User: What is the target, and where does the antibody meet it?

Model: It is ThiS, a bacterial sulfur carrier protein. The modelled site spans several strands and neighboring loops, mixing acidic side chains, a hydrophobic patch and an exposed arginine.

User: Here is the target sequence: MTLTINGEKKSFEKTSLNIRNLLELLDLPLDHIAVELNRSIIPKSQFAETPLADEDVIEIVRFVGGGKSSPSGQLII

And here is the starting antibody Fv: VH: QVQLQQSGAELAKPGASVNLSCKASGYTFTDNSVHWVKQRPGQGLEWIGYIYPEFGFASYNQQFKDKATLTADKSSSTAYMQLSRLTYEDSSVYYCARLDNYDGGGGYAMDVWGTGTTVTVSS VL: DVLMTQIPLSLPVSLGDQASISCRSSQNLVNGRGQVGLEWYLQKPGQSPKLLIYKISNRFSGVPDRFSGSGSGTDFTLKISRVEAEDLGVYYCFQGLRWPYTFGSGTKLEIK

Co-folded model of the target and the binder:
Amino acid sequence: MTLTINGEKKSFEKTSLNIRNLLELLDLPLDHIAVELNRSIIPKSQFAETPLADEDVIEIVRFVGGGKSSPSGQLII
Amino acid sequence: QVQLQQSGAELAKPGASVNLSCKASGYTFTDNSVHWVKQRPGQGLEWIGYIYPEFGFASYNQQFKDKATLTADKSSSTAYMQLSRLTYEDSSVYYCARLDNYDGGGGYAMDVWGTGTTVTVSS
Amino acid sequence: DVLMTQIPLSLPVSLGDQASISCRSSQNLVNGRGQVGLEWYLQKPGQSPKLLIYKISNRFSGVPDRFSGSGSGTDFTLKISRVEAEDLGVYYCFQGLRWPYTFGSGTKLEIK
């Protein structure tokens, strides 16, 4: 499975992933993380039930409290 | 009526920074991402990136990652783009646009555009 | 990056003519979920761009039925069955499926 994560292509050997599995593989905490999948924002409550497919475009962003974007909004992955 | 009202023309020197604003009205600002687009004199549209105000996150085309900084203020329903370290190549019209899931089934498109802000970088 | 190539760059027409604008992408614009990321925008002289077509062939609200989009995979076409004066301007295809999102080079529809 090949995904585009934060603008970079990454390949995974697993044949079945959801958003929660992906975050765990990337060693990312769930606190203050937002996920956009193919231009759709996915709520945290749906991470475990949202399957990933080949060629999915994913943005994983840590946001700062208060809902404002910061200049460093991109995560280091 | 959904509108995006952009700030007025900017005249700046090389090396300076400018802050462009995009005020939303007629919809719930936090429901939709705001996209930014550059148009150099003549033709051509370039996608810069977007901000999603609900969670306060932004993401960028790599070409603009060190040029543009996107922020939003939920209390004023305003998206901002700061352009830094200006060069003559940054002279352009800059648009903001709302992305909407128009048909509810993944029909995303930039359905409402701002009027554009002209930035002129001149010594 | 997905290169979006438009042909022609300039399309001179007479009012009432049919016009056809081609857009070709360097990558398939349908993903493994069947999602489609091809849109058409019109920028009239001195105005902001406006959405015409989304998902290849769906007309945006208020767009006349003389506009039609078609195509698949990497080859897309916008047709105007009878050009009116209000249709003049620059047409852009856009892909919003593959990162980063990209516009075509534009096609100027103008009177002969």
């Amino acid at each position: 499975m090949t995904l585009t994560i934060n603008g970079e292509k990454k390949s995974f050997e697993k044949t079945s992933l959801n958003i929660r599995n992906l975050l765990e593989l990337l060693d990312l905490p769930l606190d203050h993380i937002a996920v956009e999948l193919n231009r759709s924002i996915i709520p945290k409550s749906q991470f475990a039930e949202t399957p990933l497919a080949d060629e999915d475009v994913i943005e994983i962003v840590r946001f700062v409290g208060g809902g404002k974007s910061s200049p460093s909004g991109q995560l280091i992955i | 009526q959904v509108q995006l009202q952009q700030s007025g023309a900017e005249l700046a020197k090389p090396g300076a920074s400018v802050n462009l604003s995009c005020k939303a009205s007629g919809y719930t600002f936090t429901d939709n991402s705001v996209h930014w687009v550059k148009q150099r004199p003549g033709q051509g549209l370039e996608w810069i990136g977007y901000i999603y105000p609900e969670f306060g996150f932004a993401s960028y085309n790599q070409q603009f990652k060190d040029k543009a900084t996107l922020t939003a203020d939920k209390s004023s329903s305003t998206a901002y783009m700061q352009l830094s370290r200006l060069t003559y190549e940054d002279s352009s019209v800059y648009y903001c646009a709302r992305l909407d899931n128009y048909d509810g089934g993944g029909g995303y498109a930039m359905d409402v555009w701002g009027t554009g802000t002209t930035v002129t970088v001149s010594s | 990056d997905v290169l979006m190539t438009q042909i022609p760059l300039s399309l001179p027409v007479s009012l009432g003519d049919q016009a056809s604008i081609s857009c070709r992408s360097s990558q398939n614009l349908v993903n493994g979920r069947g999602q489609v990321g091809l849109e058409w925008y019109l920028q009239k002289p001195g105005q902001s761009p406006k959405l015409l077509i989304y998902k290849i062939s769906n007309r945006f609200s208020g767009v006349p039925d003389r506009f039609s989009g078609s195509g698949s995979g990497t080859d897309f076409t916008l047709k105007i069955s009878r050009v009116e004066a209000e249709d003049l301007g620059v047409y852009y295809c856009f892909q919003g499926l593959r990162w980063p999102y990209t516009f075509g080079s534009g096609t100027k529809l103008e009177i002969k």

How should I read the results?

Model: Every structure and binding effect here comes from computation, not experiment. Antibody residues are marked HC (heavy chain) or LC (light chain), numbered sequentially along each chain; unmarked residues are the target's. Each round is compared with the reference, the best design so far.

User: What happens with arginine in place of HC Tyr52, methionine in place of HC Phe57 and glutamate in place of LC Tyr101?

Model: HC Tyr52 touches Ile41, HC Phe57 covers Ala34, Glu36, Ile41 and Val61, and LC Tyr101 lies against Arg39. Predicted binding is essentially unchanged, so the reference stays. The new arginine pairs with Glu36, the glutamate pairs with Arg39, and the methionine trades Ile41 for Glu59. HC Tyr108 loses its backbone hydrogen bond to Arg39, which may help offset the new salt bridges.

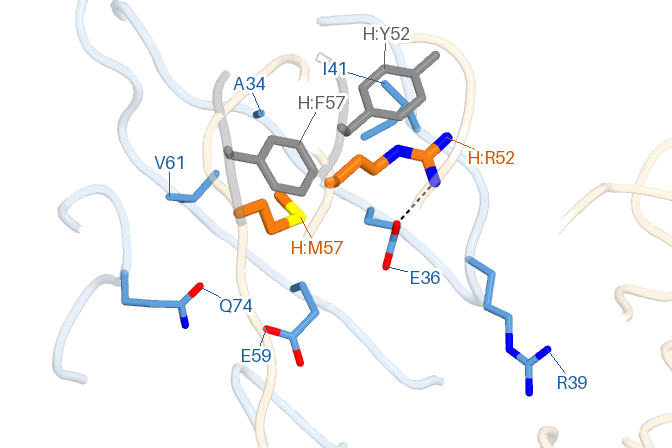
Methionine at HC 57 and arginine at HC 52 near Glu36, Ile41 and Val61, with old side chains gray, new ones orange and target residues blue. Dashes in these pictures mark polar contacts in a single prediction; only those that persist from model to model count as bonds in the text.

User: What about tyrosine in place of HC Phe57 and asparagine in place of LC Gln35?

Model: The phenylalanine covers the Ala34 patch, and the glutamine hydrogen-bonds to Asn38. The pair is expected to hurt, and no reliable pose emerges. A hydroxyl may suit that patch poorly, or the shorter amide may miss Asn38.

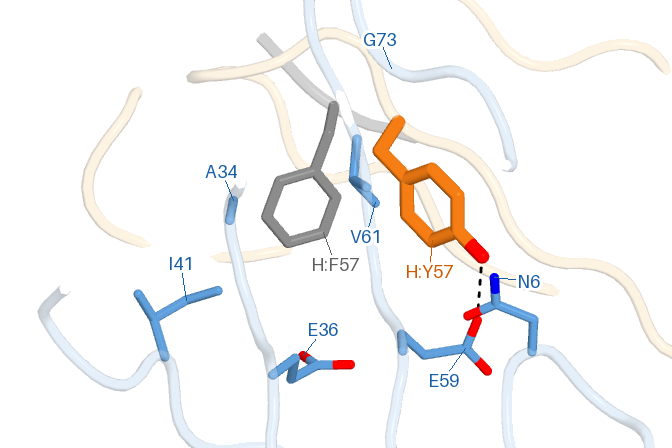
Tyrosine in place of HC Phe57, with Ala34, Glu36, Ile41 and Val61.

User: And arginine in place of HC Tyr52, tyrosine in place of HC Phe55 and aspartate in place of HC Tyr108?

Model: HC Tyr52 touches Ile41, and HC Phe55 touches Ala34 and Phe63. HC Tyr108 lies against Arg39 and Ser40, hydrogen-bonding to both. Predicted binding is reduced, and the placement is uncertain. The same arginine is tolerated in the first round, so suspicion leans toward the other mutations.

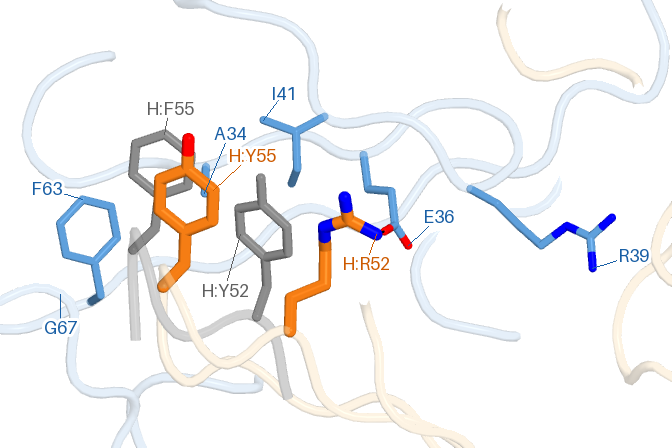
Tyrosine at HC 55 and arginine at HC 52, with Ala34, Glu36, Ile41 and Phe63.

User: How do serine in place of HC Ala58 and arginine in place of LC Glu39 fare?

Model: The alanine grazes Val61, Ser69 and Gly73, while the glutamate forms a salt bridge with Arg39. This is a predicted loss, with no dependable pose. Charge reversal is the likelier cause, since it would set two positive side chains face to face.

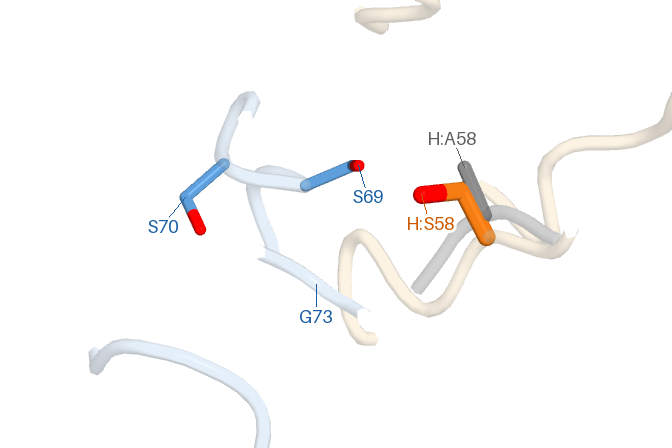
Serine in place of HC Ala58, laid onto the earlier design's pose near Ser69, Ser70 and Gly73.

User: Suppose we take methionine in place of HC Phe57 and asparagine in place of HC Asp100.

Model: The phenylalanine covers Ala34, Glu36, Ile41 and Val61; the aspartate has no lasting target contact. This design is predicted to bind more tightly and becomes the reference. The methionine lies along Ala34, Val35, Glu36, Glu59 and Val61, while the asparagine stays clear. A flexible side chain may fit the strands better, and shedding negative charge may suit this acidic site. Methionine also appears in the neutral first round, so it cannot take sole credit.

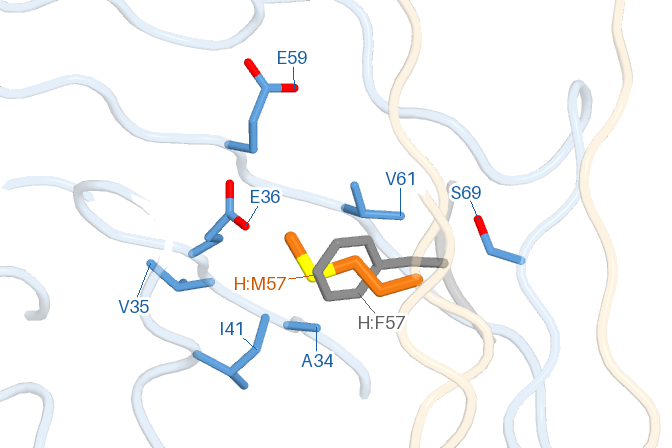
Methionine in place of HC Phe57, with Ala34, Val35, Glu36, Glu59 and Val61.

User: What of lysine in place of HC Tyr50 and histidine in place of HC Tyr52?

Model: HC Tyr50 rests against Glu36 and hydrogen-bonds to it; HC Tyr52 touches Ile41. The change is computed to be unfavorable. The lysine forms a salt bridge with Glu36 and the histidine still reaches Ile41, but the charge pair may not repay the lost ring packing and the cost of shedding water.

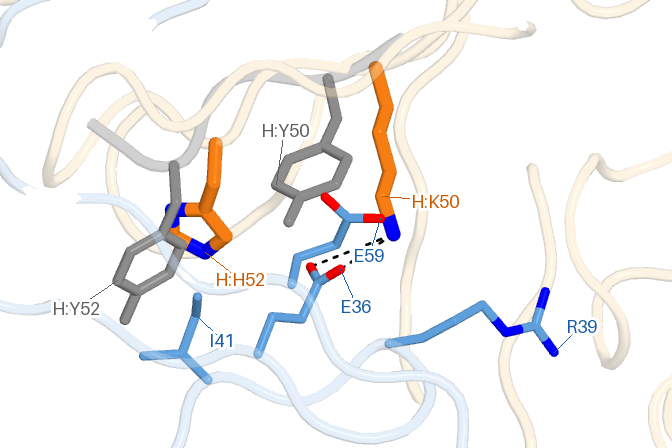
Lysine at HC 50 and histidine at HC 52, with Glu36 and Ile41.

User: How about proline in place of HC Tyr52, tryptophan in place of HC Phe55 and tyrosine in place of LC Arg98?

Model: HC Tyr52 meets Ile41, HC Phe55 now touches Ala34, Ile41 and Phe63, and LC Arg98 pairs with Glu55. A large loss is predicted, and the complex has no trustworthy arrangement. Proline could distort the loop, tryptophan could crowd the patch, and tyrosine cannot keep the salt bridge.

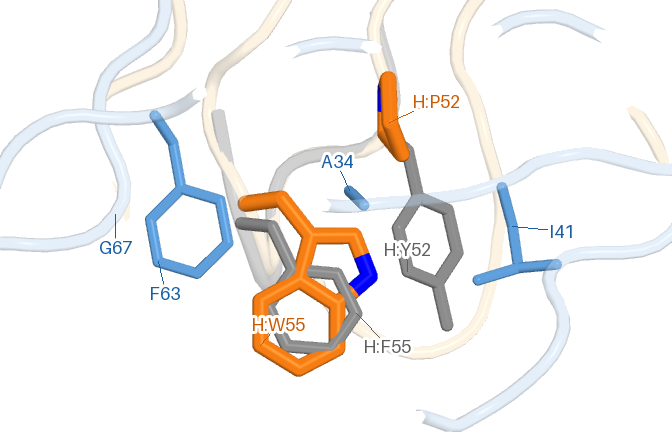
Tryptophan at HC 55 and proline at HC 52, laid onto the earlier design's pose near Ala34, Ile41 and Phe63.

User: And arginine in place of HC Tyr50, tyrosine in place of HC Phe55 and tryptophan in place of HC Tyr108?

Model: The old residues contact Glu36, the Ala34 patch, and Arg39 with Ser40, respectively. The variant is predicted to bind more weakly. The arginine pairs with Glu36, and HC Tyr52 gains hydrogen bonds to Glu36 and the Arg39 backbone. But the new tyrosine misses Ile41, and the tryptophan lacks the hydrogen bond to Ser40. As with lysine, a salt bridge from HC 50 seems insufficient compensation.

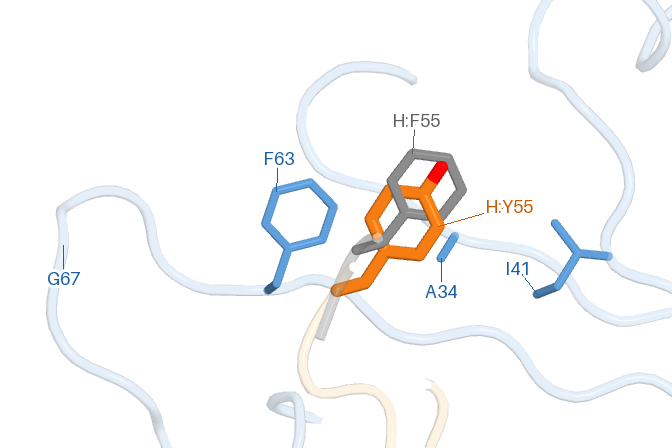
Tyrosine in place of HC Phe55, with Ala34, Ile41 and Phe63.

User: What do alanine in place of HC Ser33 and aspartate in place of HC Leu99 do?

Model: The serine makes no regular contact, and the leucine leans on Arg39. Together they are expected to hurt. The aspartate forms a salt bridge with Arg39, but HC Tyr108 loses its backbone hydrogen bond there, as in the first round. An extra acid may disturb how that arginine is held.

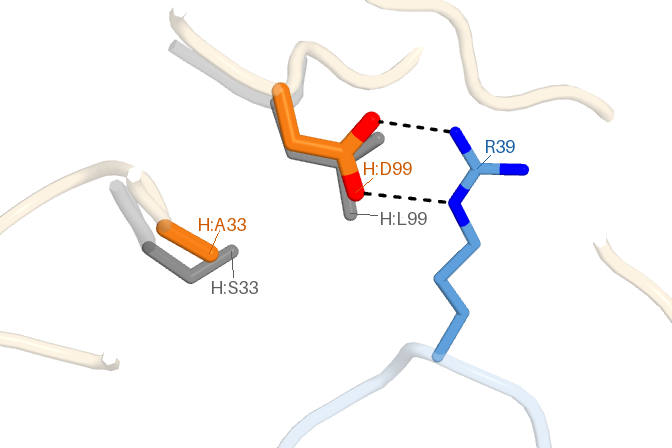
Aspartate at HC 99 and alanine at HC 33, with Arg39.

User: Consider asparagine in place of HC Tyr52 and alanine in place of HC Gly56.

Model: The tyrosine touches Ile41, and the glycine makes a backbone-to-backbone hydrogen bond with Gly67. Predicted binding is sharply reduced, leaving the pose unresolved. Asparagine offers Ile41 little nonpolar surface, and the loop may need a backbone shape that glycine adopts more easily.

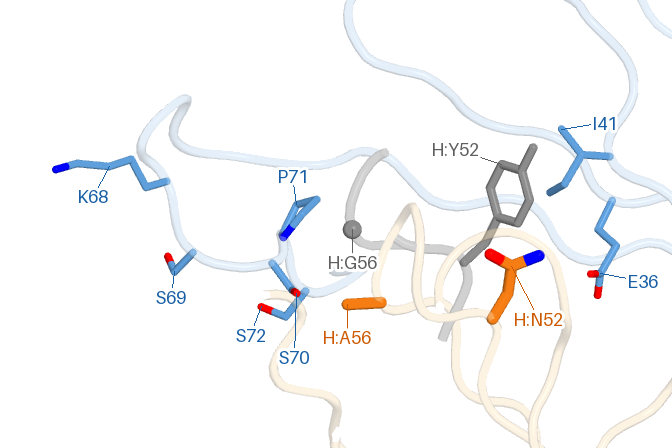
Alanine at HC 56 and asparagine at HC 52, with Ile41, Lys68 and Ser69.

User: What about glutamine in place of HC Tyr108, threonine in place of LC Asn31 and histidine in place of LC Arg98?

Model: The tyrosine holds Arg39 and Ser40, the asparagine brushes Asn38 and Glu55, and the arginine pairs with Glu55. This is computed to be strongly unfavorable, and no convincing pose results. Giving up ring packing and a salt bridge together may be too costly.

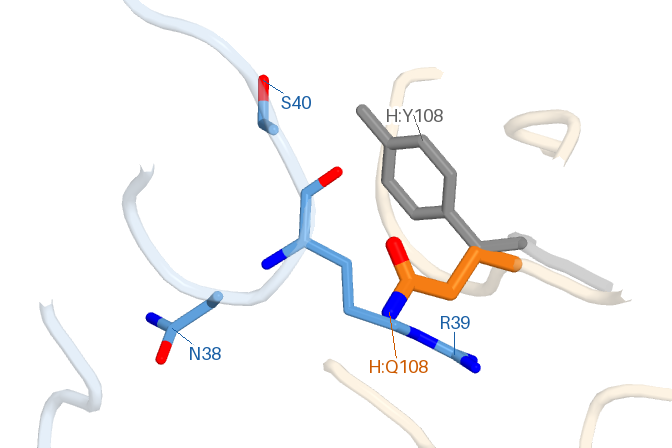
Glutamine in place of HC Tyr108, laid onto the earlier design's pose near Asn38, Arg39 and Ser40.

User: And isoleucine in place of HC Val34, asparagine in place of HC Gly105 and threonine in place of LC Val36?

Model: None of the old residues consistently touches the target. Predicted binding is improved, and this becomes the reference. The new residues make no persistent contact either, so contacts do not explain the gain. An effect on loop shape is possible.

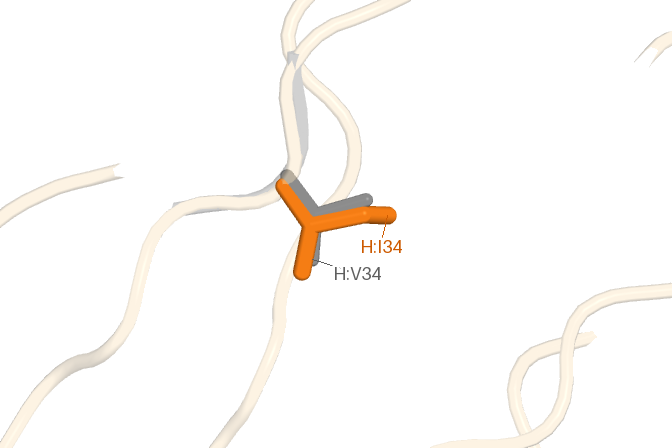
Isoleucine in place of HC Val34, with no target residue close enough to draw.

User: What follows from threonine in place of LC Gly37 and histidine in place of LC Trp99?

Model: The glycine has no regular contact, while the tryptophan lies against Gly7, Val57 and Glu59. The pair is expected to help and is carried into the reference. The histidine hydrogen-bonds to Glu36 and still touches Glu59, and the threonine just reaches Arg39. HC Tyr50 picks up Ile41 and HC Phe55 picks up Pro43, while HC Met57 leaves Val35, Glu36 and Glu59. A smaller, polar ring may suit these glutamates, though the threonine could contribute.

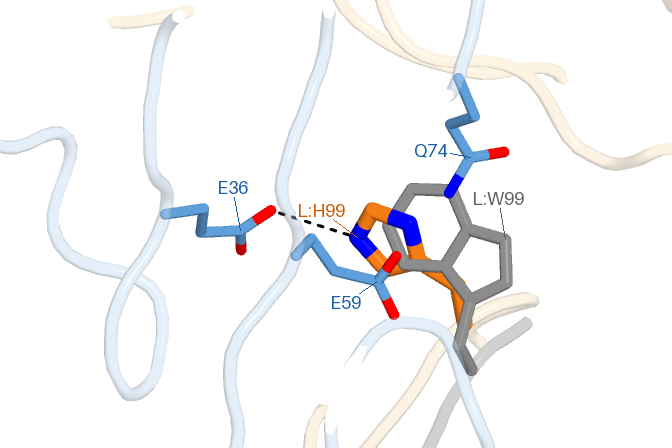
Histidine in place of LC Trp99 near Glu36, Glu59 and Gln74, with the old binder laid onto the new pose.

User: How do valine in place of HC Ala58 and phenylalanine in place of LC His99 compare?

Model: The alanine's backbone now hydrogen-bonds to Ser72, and the histidine engages Glu36 and Glu59. The variant is predicted to bind much more weakly, with no settled pose. Phenylalanine cannot donate the hydrogen bond to Glu36, and valine may crowd the Ser72 segment.

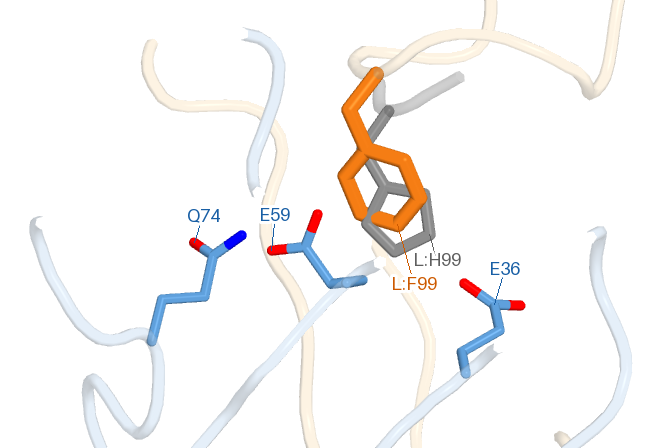
Phenylalanine in place of LC His99, with Glu36, Glu59 and Gln74.

User: What about proline in place of both HC Leu99 and LC Gly32?

Model: The leucine now only grazes Arg39, and the glycine's backbone hydrogen-bonds to that of Glu55. The predicted loss is large, and the binding geometry is unclear. Proline lacks an amide hydrogen and restricts the backbone, so it could break that bond or reshape either loop.

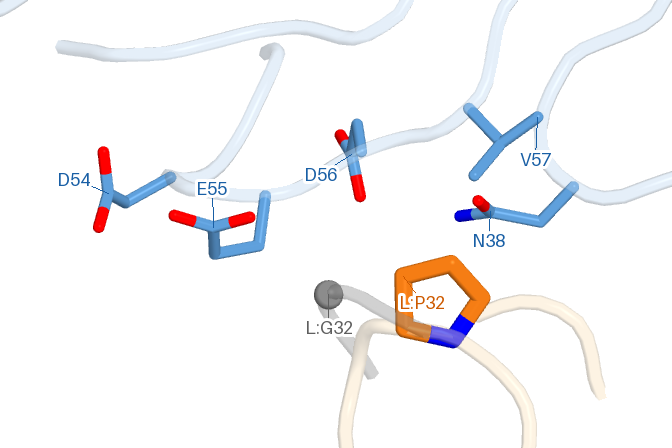
Proline in place of LC Gly32, with Asp54, Glu55 and Asp56.

User: And tryptophan in place of HC Ser59 with lysine in place of HC Tyr108?

Model: The serine lightly touches Val61 and Gln74; the tyrosine holds Arg39 and Ser40. These are expected to hurt considerably. The tryptophan reaches Ala34, Ile41 and Val61, but HC Met57 loses the latter two and HC Ala58 loses its bond to Ser72, suggesting displacement. The lysine keeps the packing and backbone bond, but drops the Ser40 hydrogen bond and brings positive charge beside Arg39.

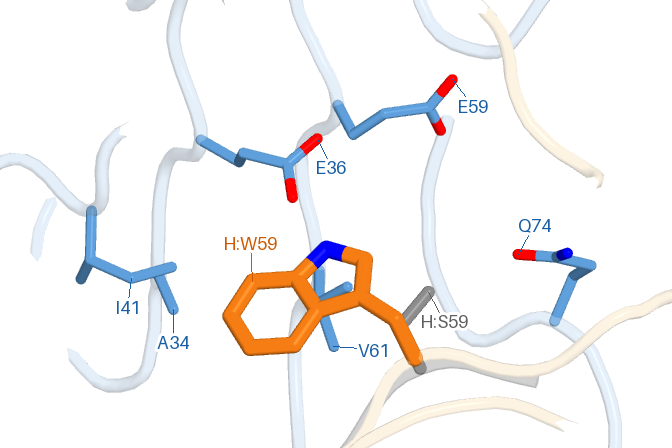
Tryptophan in place of HC Ser59, with Ala34, Ile41 and Val61.

User: What about tyrosine in place of HC Ser59 and threonine in place of HC Tyr108?

Model: Again the serine skims Val61 and Gln74, and the old tyrosine holds Arg39 and Ser40. Predicted binding is greatly reduced. The new tyrosine hydrogen-bonds to Glu59 and lies against it, Val61 and Gln74. The threonine hydrogen-bonds to Arg39 but loses the packing there and at Ser40, and HC Phe55 leaves Pro43. The missing ring may outweigh the additions, or bulk at HC 59 may shift the fit.

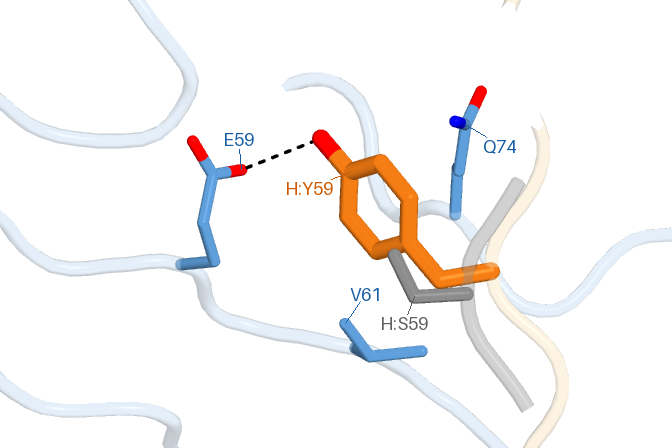
Tyrosine in place of HC Ser59, with Glu59, Val61 and Gln74.

User: Which design is best overall?

Model: The one from round thirteen, carrying HC Ile34, HC Met57, HC Asn100, HC Asn105, LC Thr36, LC Thr37 and LC His99. It is predicted to bind much more tightly than the start, with a confidently modelled interface.

Its sequence is: VH: QVQLQQSGAELAKPGASVNLSCKASGYTFTDNSIHWVKQRPGQGLEWIGYIYPEFGMASYNQQFKDKATLTADKSSSTAYMQLSRLTYEDSSVYYCARLNNYDGNGGYAMDVWGTGTTVTVSS VL: DVLMTQIPLSLPVSLGDQASISCRSSQNLVNGRGQTTLEWYLQKPGQSPKLLIYKISNRFSGVPDRFSGSGSGTDFTLKISRVEAEDLGVYYCFQGLRHPYTFGSGTKLEIK

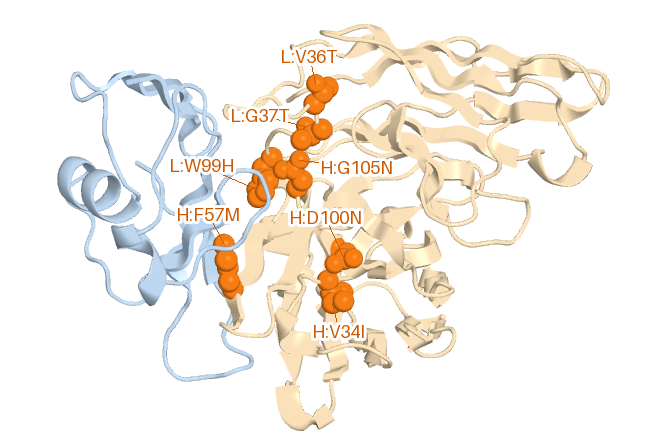
The whole final complex, with the target pale blue, the binder pale orange and side chains that differ from the start as orange spheres.

User: So what does this target want from a binder?

Model: The predictions favor neutral hydrogen-bonding rings around Glu36, from HC Tyr50, LC His99 and LC Tyr101. They favor nonpolar cover for Ala34, Ile41, Pro43 and Val61, shared among HC Tyr52, HC Phe55 and HC Met57. Arg39 is held by acidic LC Glu39 and by HC Tyr108, which also bonds to Ser40; every variant replacing that tyrosine is a predicted loss. At the edges, LC Gly32 bonds to the Glu55 backbone, LC Arg33 pairs with Asp56, and HC framework residues meet Lys68, Ser69 and Pro71.

The predictions disfavor positive charge facing Arg39, prolines in the contact loops, and larger side chains at HC 55, 56, 58 and 59. Trading packing for new salt bridges to Glu36 or Arg39 brings no predicted gain. Because every round combines mutations, each single-position preference remains an inference.